Scientist: What surface does the binder cover?

Colleague: A mostly helical face of a carrier domain-containing protein from Microcystis, plus a loop at its edge. Greasy leucines and tryptophans sit there among several acidic residues. The binder is a nanobody, which reaches the target through three loops, CDR1, CDR2 and CDR3. Every pose and every verdict we discuss is a computer model's opinion of the interface; nothing has been measured at the bench.

Scientist: Which sequences do we start from?

Colleague: Both are numbered straight along the chain.

Target: MTPQDPYRIKLNDLIREGISDPAIVLTADLHLEEDLGIDSLDKWELLARIEKEFNISLGWESLQKVDTVRSLYDIVSDALNNL

Starting nanobody: EVQLLESGGGLVQAGDSLRLSCAASGRTDGVRVYGWFRQAPGKEREFVAAILLTFGSTYYADSVKGRFTISRDNAKNTVYLQMNSLKPEDTAIYYCAALTSGVLGLIYNPEYYDYWGQGTQVTVSS

Modelled complex:
Amino acid sequence: MTPQDPYRIKLNDLIREGISDPAIVLTADLHLEEDLGIDSLDKWELLARIEKEFNISLGWESLQKVDTVRSLYDIVSDALNNL
Amino acid sequence: EVQLLESGGGLVQAGDSLRLSCAASGRTDGVRVYGWFRQAPGKEREFVAAILLTFGSTYYADSVKGRFTISRDNAKNTVYLQMNSLKPEDTAIYYCAALTSGVLGLIYNPEYYDYWGQGTQVTVSS
């Protein structure tokens, strides 16, 4: 079963803002840096945008945990569940 | 080879507004961040504002937050600093800077910025 998580739509929109190639199909297994070109500076900016858009705090430690699109989903889901 | 040219400085009174422009030319396709820094007489260059180009996020020094706005016109390759409610302590030479490195660092630190304009003077009288 793969129910649609409502936060993923918004999160994918934010990730897509950082990708210039419209042909990329965004899937959970893609690596932000290696596959999407979202490097350390971009990841830092992306996390800051996510904090603002979802009104959550992710902390500096979260930057080191972010690698794949799935890892980002998990980090955001955990933060939303701990509100 | 990124060339940056600031303009729009001048002498104003406290409470006035002023808009600075920074025209970027040359090989700007590698720029990751545009920033504004300022240097008052006898002080070190300090961070004012930055705009990150991948997501368009903006960041401000605490002393200017709420009064200054950084923005960018992509078509003109020009960065702006709208300065409202100016105070005498805002008096400084204002520099536009560009960062091309992708290494995570402090966007607040002038040592990470690769290209600099010559600066434009802003003087705020009481």

Scientist: The first mutation is L104N, in CDR3. What does L104 touch?

Colleague: Nothing we can name, because the starting design has no pose the model trusts. L104N is predicted to be advantageous, and it becomes the running best. N104 now hydrogen-bonds to the target's S40 and packs against S40, W44 and L63. A polar side chain probably suits the serine better than leucine does.

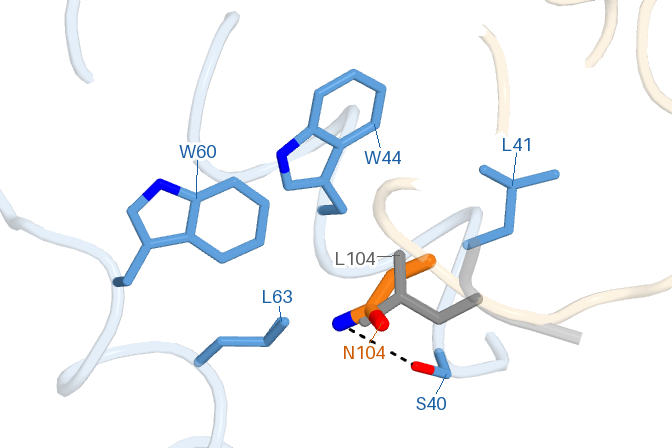
L104N, with the old side chain in gray, the new one in orange and the target's S40, L41, W44, W60 and L63 in blue. Throughout, dashed lines are the polar contacts of just the one model drawn; the discussion ignores those that don't recur across predictions.

Scientist: The next design changes three CDR3 residues: N104R, G105F and Y108R. N104 has the contacts you just listed, while G105 only grazes the target's W44 and W60, and Y108 only W44.

Colleague: Together they are predicted to be severely damaging, so the running best stays. The model no longer finds a trustworthy pose, which leaves no new contacts to read. Two added positive charges and a bulky ring may be too much for this patch, but the trio can't be untangled.

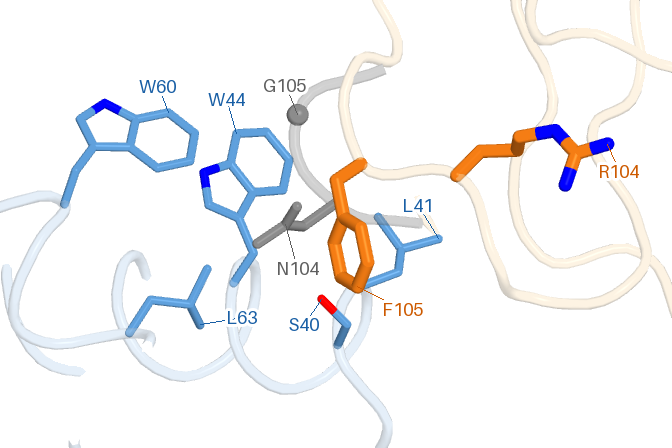
N104R and G105F, laid onto the earlier design's pose, near the target's S40, L41, W44, W60 and L63.

Scientist: Now G105V with L106N. G105 still has its light touch on W44 and W60, and L106 has no lasting contact.

Colleague: That pair is predicted to be advantageous and is carried forward. V105 packs against the target's L41, a plausible greasy match, while N106 still touches nothing steadily. There is a price: N104 loses its contacts with S40, and R32 in CDR1 loses its packing on L41. The contacts only partly explain the gain.

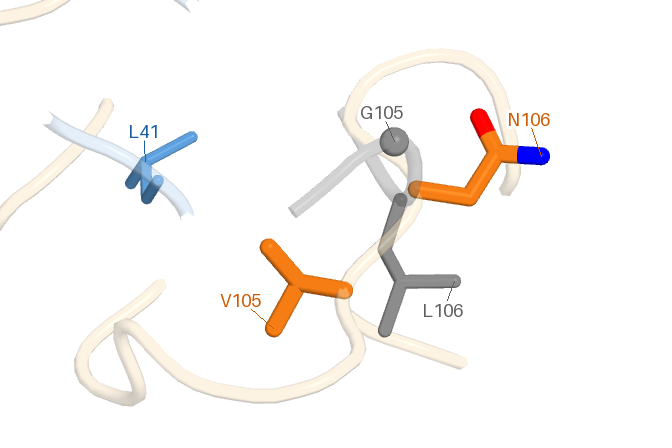
G105V and L106N, with the old binder laid onto the new pose, near the target's L41.

Scientist: Next come F55Y and Y59A in CDR2, with Y108R in CDR3. What is at stake?

Colleague: F55 packs against the target's E17, G18, D42, E45, L46 and R49, and its backbone hydrogen-bonds to E45 and R49. Y59 packs on W44, and Y108 grazes it. The mutations are predicted to be badly damaging, and the design is dropped. No reliable pose survives. Y59A removes a large aromatic side chain from W44, which probably hurts, but the blame can't be divided.

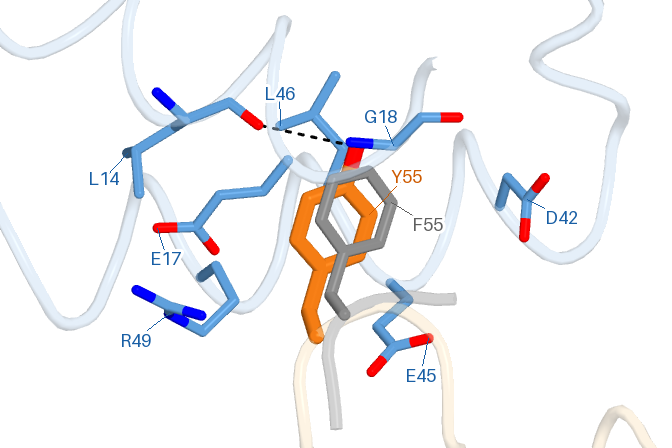
F55Y, near the target's L14, E17, G18, D42, E45, L46 and R49.

Scientist: F55Y appears again, now with N104L and V105P. F55 has the same broad contacts, V105 packs on L41, and N104 currently holds nothing steady.

Colleague: This combination is predicted to be damaging, though less drastically, and the running best stands. Y55 keeps its backbone bonds and much of its packing but loses D42 and R49. L104 packs on S40, P105 stays on L41, and R32 regains L41. Perhaps the added hydroxyl suits F55's place poorly, but no single change can be blamed.

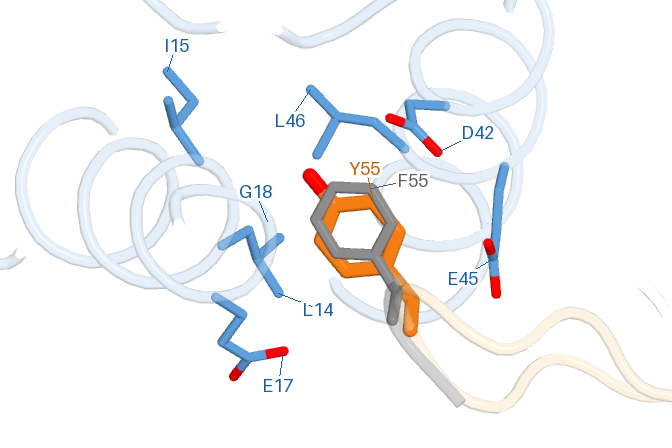
F55Y, near the target's L14, I15, E17, G18, D42, E45 and L46.

Scientist: What about S57G in CDR2 with G102T in CDR3?

Colleague: S57 grips the target's E45 with a backbone hydrogen bond, a side-chain hydrogen bond and packing. G102 pairs backbone to backbone with L41. The double mutation is predicted to be highly damaging and is not kept. G57 retains only the backbone bond, and T102 loses its pairing, merely brushing D39 and S40. Glycine has no side chain to offer E45, and threonine may be too bulky at 102. Either could matter.

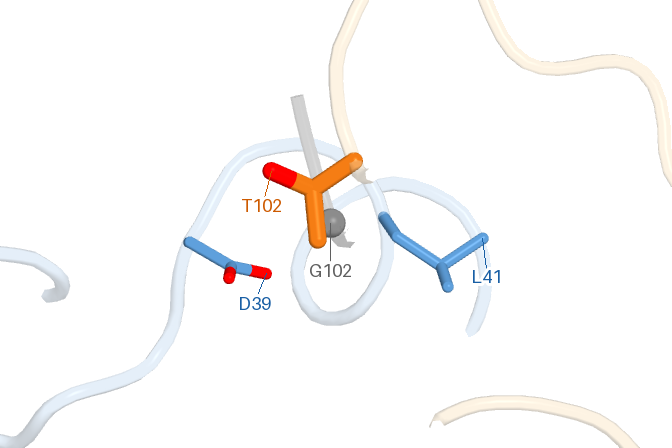
G102T, near the target's D39 and L41.

Scientist: Then a single mutation in CDR1, V31I. V31 has no steady contact with the target.

Colleague: It is predicted to be tolerated, with no real change, so the running best keeps V31. I31 makes no steady contact either. Swapping one greasy side chain for a slightly larger one, away from the target, plausibly matters little.

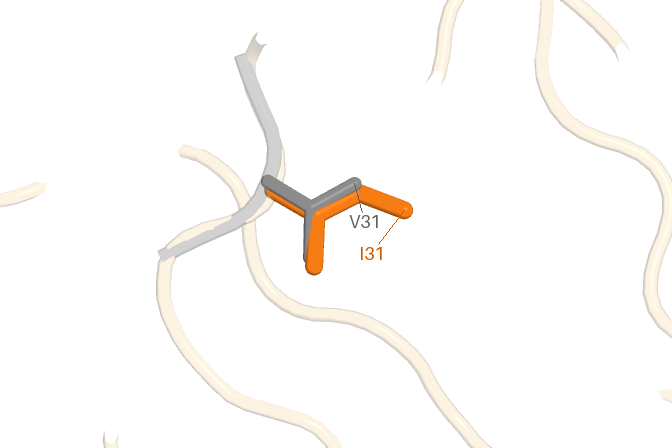
V31I, where no target residue is close enough to be drawn.

Scientist: Three more CDR1 mutations: D29S, G30S and V33A. D29 and G30 touch nothing steadily, and V33 just reaches L41.

Colleague: As a set they are predicted to be advantageous, and all three are carried forward. None of the new residues has a steady contact. The changes appear elsewhere: R32 and L52 now pack on the target's L41, and Y59 hydrogen-bonds to the backbone of W44, while T54 lets go of G18 and D42. Losing D29's negative charge may help near an acidic surface, but that is a guess.

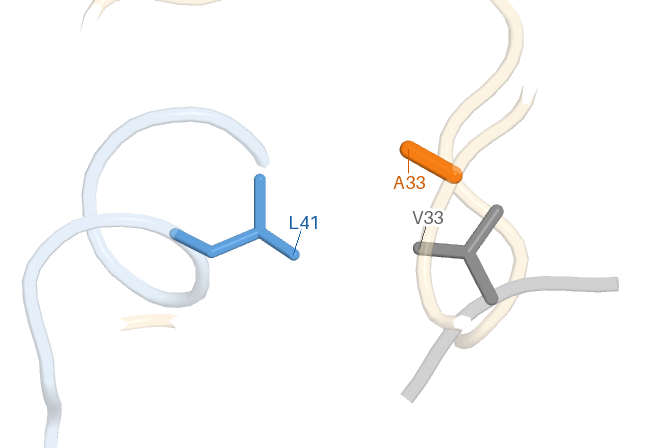
V33A, near the target's L41.

Scientist: Next, Y59S and V105M. What do the old residues do now?

Colleague: Y59 packs on the target's W44 and A48, and its side chain hydrogen-bonds to the backbone of both. V105 packs on S40 and L41, with its backbone bonded to S40 and W44. Replacing both is predicted to be profoundly damaging, and the design is rejected. The pose becomes unreliable. Serine is far too small to replace tyrosine's packing, a likely factor, though M105 may contribute.

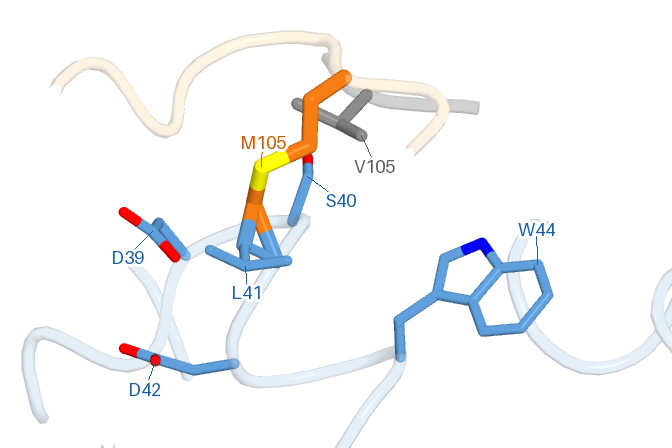
V105M, near the target's S40, L41, W44, D39 and D42.

Scientist: T54N and L99R come together. T54 lightly touches E45, and L99 lightly touches L41.

Colleague: The pair is predicted to be very damaging, so nothing carries over. Yet N54 gains contacts: it packs on the target's G18 and D42 and hydrogen-bonds to D42 and to G18's backbone. R99 still only skims L41. Meanwhile Y59 loses both hydrogen bonds, and R32 comes off L41. The new polar contacts apparently don't repay those losses.

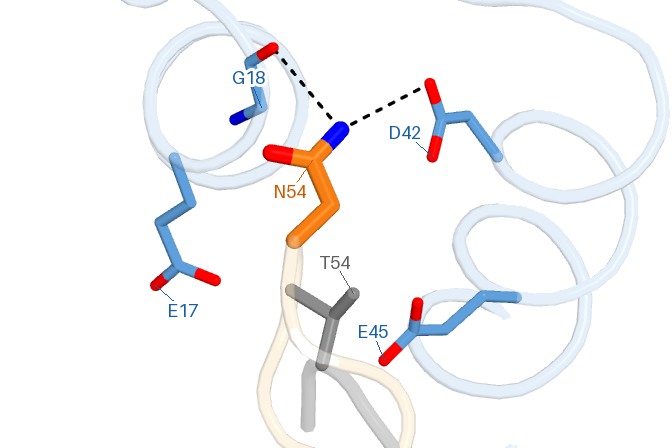
T54N, near the target's E17, G18, D42 and E45.

Scientist: Now a CDR3 trio, N106D, I107A and Y108L. I107 and Y108 both pack on W44, and N106 grazes W44 and W60.

Colleague: Taken together, the mutations are predicted to be strongly damaging, and the running best is unchanged. A107 only skims W44, while D106 and L108 hold nothing steady. Y59 also loses its hydrogen bonds. Less greasy bulk against the tryptophan is a reasonable explanation, though not one that singles out a mutation.

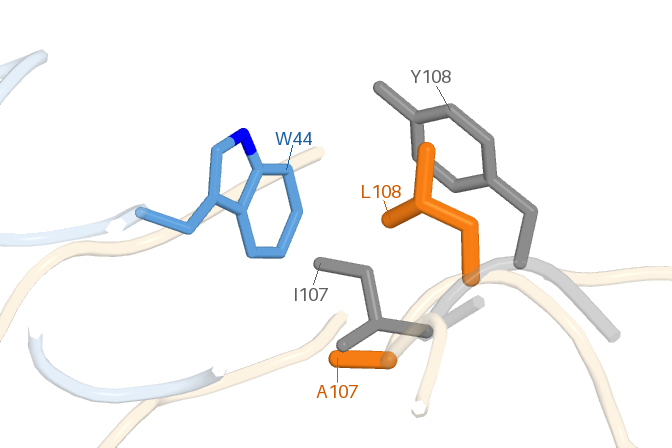
I107A and Y108L, with the old binder laid onto the new pose, near the target's W44.

Scientist: And V105N, N106F and I107S? V105 still holds S40, L41 and W44, I107 packs on W44, and N106 grazes both tryptophans.

Colleague: That set is predicted to be heavily damaging and is discarded. The whole binder shifts. N105 and F106 pack on W44, but S107 has no steady contact, and L52 loses L41. F106 puts an aromatic ring on the tryptophan, yet that doesn't rescue the design. Polar residues at 105 and 107 probably fit this greasy patch poorly.

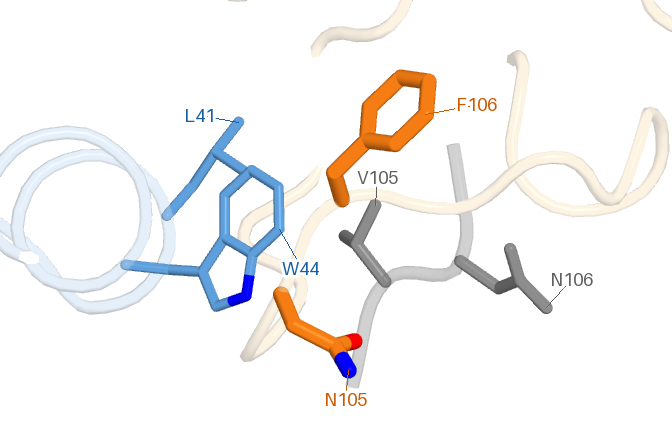
V105N and N106F, with the old binder laid onto the new pose, near the target's L41 and W44.

Scientist: R32E and G56N next. What does R32 do at this stage?

Colleague: It forms salt bridges with the target's D39 and D42 and packs on L41. G56 makes a backbone hydrogen bond to E45. The two mutations are predicted to be damaging, and neither is kept. E32 still packs on L41 but loses the salt bridges, N56 only brushes E45, and G102 loses its backbone pairing. Negative beside negative should repel, a likely part of the problem.

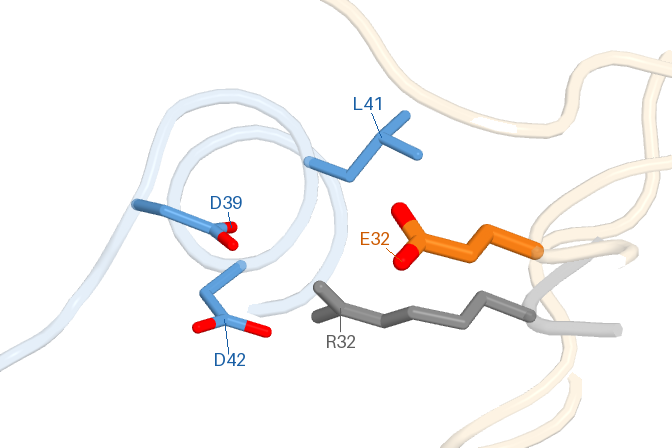
R32E, near the target's D39, L41 and D42.

Scientist: Then S29F and V31I in CDR1, with Y112S in CDR3. None of the old residues has a steady contact.

Colleague: The trio is predicted to be advantageous, and all three join the running best. The new residues don't touch the target steadily either; the one recorded gain is V105 packing on W44. V31I was neutral alone in an earlier design, but that doesn't settle who deserves credit here. The contacts don't explain the improvement.

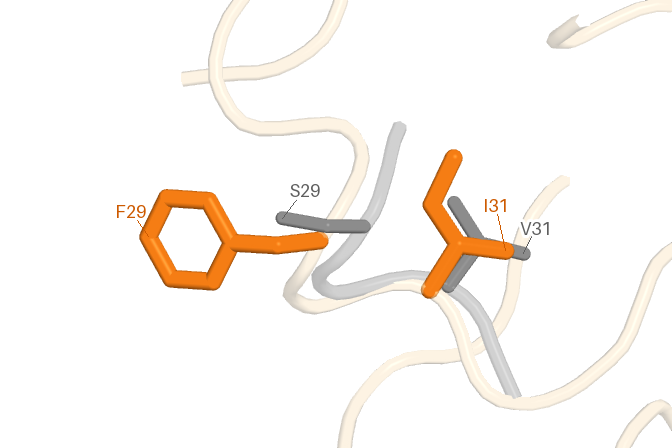
S29F and V31I, where no target residue is close enough to be drawn.

Scientist: Consider T54K, Y59M and G102R. T54 skims E45, Y59 has its packing and hydrogen bonds at W44 and A48, and G102 pairs with the backbones of S40 and L41.

Colleague: This design is predicted to be severely damaging, so it goes no further. K54 does gain a salt bridge with the target's D42, and R102 gains them with D39 and D42. But M59 keeps only packing on W44, and the G102 backbone pairing is gone. New charge pairs apparently don't make up for those anchors.

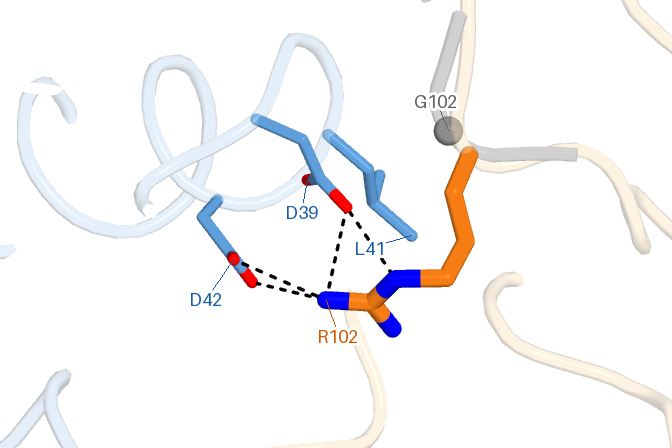
G102R, near the target's D39, L41 and D42.

Scientist: R32K, L52F and I107L look like gentler swaps. L52 packs on L41, W44 and E45, R32 has its salt bridges, and I107 packs on W44.

Colleague: Even so, they are predicted to be highly damaging in combination, and the running best remains. K32 keeps L41 but not the salt bridges, F52 loses L41, and L107 stays on W44. Similar chemistry isn't always equivalent: phenylalanine's size may not suit the place L52 fills, but the three changes remain entangled.

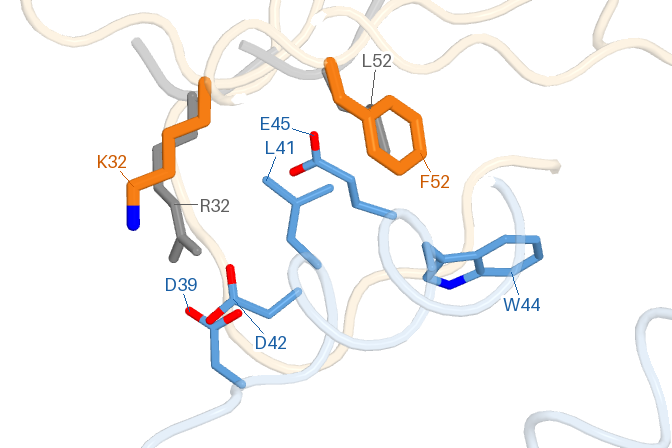
R32K and L52F, near the target's D39, L41, D42, W44 and E45.

Scientist: L52E comes alone. L52 has the contacts we just covered.

Colleague: By itself, this mutation is predicted to be extremely damaging, and L52 stays. The model loses confidence in the pose, so E52 has no contacts to report. A negative charge replaces a greasy side chain beside L41, W44 and the equally negative E45, a likely mismatch.

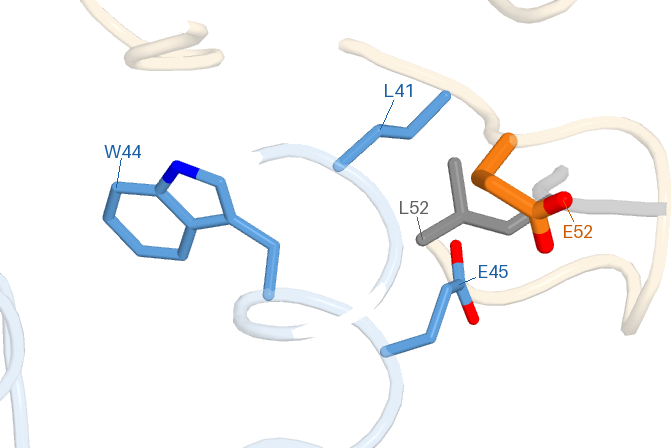
L52E, near the target's L41, W44 and E45.

Scientist: Y108L also comes alone this time. Y108 packs on W44.

Colleague: It is predicted to be tolerated, about level with the running best, which keeps Y108. L108 packs on W44 and also reaches W60, while Y59 loses its bond to A48 and V105 loses some packing. A greasy side chain seems sufficient here, aromatic or not.

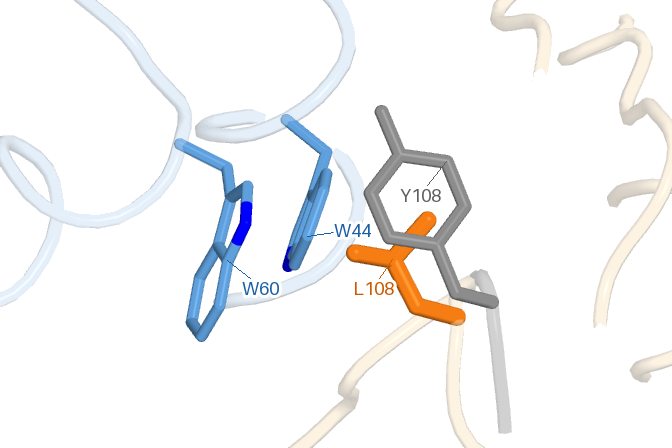
Y108L, near the target's W44 and W60.

Scientist: And F55Q, S57Y and V105W? F55 packs on E17, G18, E45 and R49, S57 grips E45, and V105 packs on S40, L41 and W44.

Colleague: Those are predicted to be deeply damaging together, and none is adopted. Q55 only brushes R49, and Y57 moves to A48 and R49, losing E45. W105 keeps V105's packing but not its backbone bonds. Swapping greasy F55 for polar glutamine probably costs packing, though all three changes may matter.

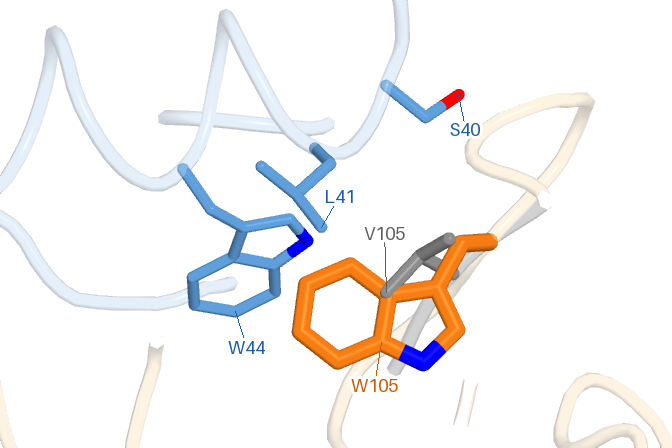
V105W, near the target's S40, L41 and W44.

Scientist: So which design is best overall?

Colleague: The one that took in S29F, V31I and Y112S. Against the start it carries D29F, G30S, V31I, V33A, L104N, G105V, L106N and Y112S, and it is predicted to be far better, with a confident interface.

Final nanobody: EVQLLESGGGLVQAGDSLRLSCAASGRTFSIRAYGWFRQAPGKEREFVAAILLTFGSTYYADSVKGRFTISRDNAKNTVYLQMNSLKPEDTAIYYCAALTSGVNVNIYNPESYDYWGQGTQVTVSS

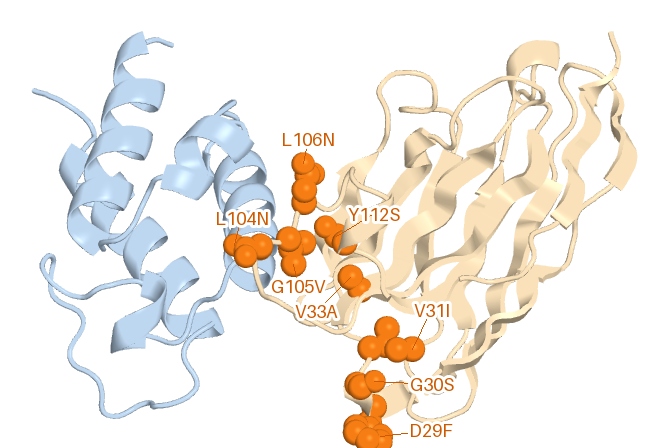
The whole final complex, with the target in pale blue, the binder in pale orange and the side chains that differ from the start as orange spheres.

Scientist: What does this target want from a binder?

Colleague: The predictions favor a greasy core around the target's L41 and W44. L52 is the clearest case: glutamate alone ruins the design, and phenylalanine fares badly in a group. V105, I107 and Y59 also serve that core. Every replacement tried for them sits in a losing group, so keeping valine, isoleucine and tyrosine is favored, not proven. At 108, tyrosine or leucine will do, while arginine appears only in failing groups.

Scientist: And around the core?

Colleague: Keep R32 facing D39 and D42, F55 over the helix near E17 and E45, small polar S57 on E45, and G102 where backbones pair. Their replacements also lose, always in company. N104 is favored by a clean single mutation, although its original contact with S40 later fades. Several helpful CDR1 changes never touch the target steadily, so their benefit remains unexplained.

Scientist: What should a designer avoid?

Colleague: Above all, a negative charge at 52, and probably one at 32. Be wary of polar residues at 105 and 107, and of bulk at 102. Don't simply count new contacts, either: N54, K54 and R102 all gain some in designs predicted to be much worse. The predictions favor protecting the existing anchors over adding new polar ones.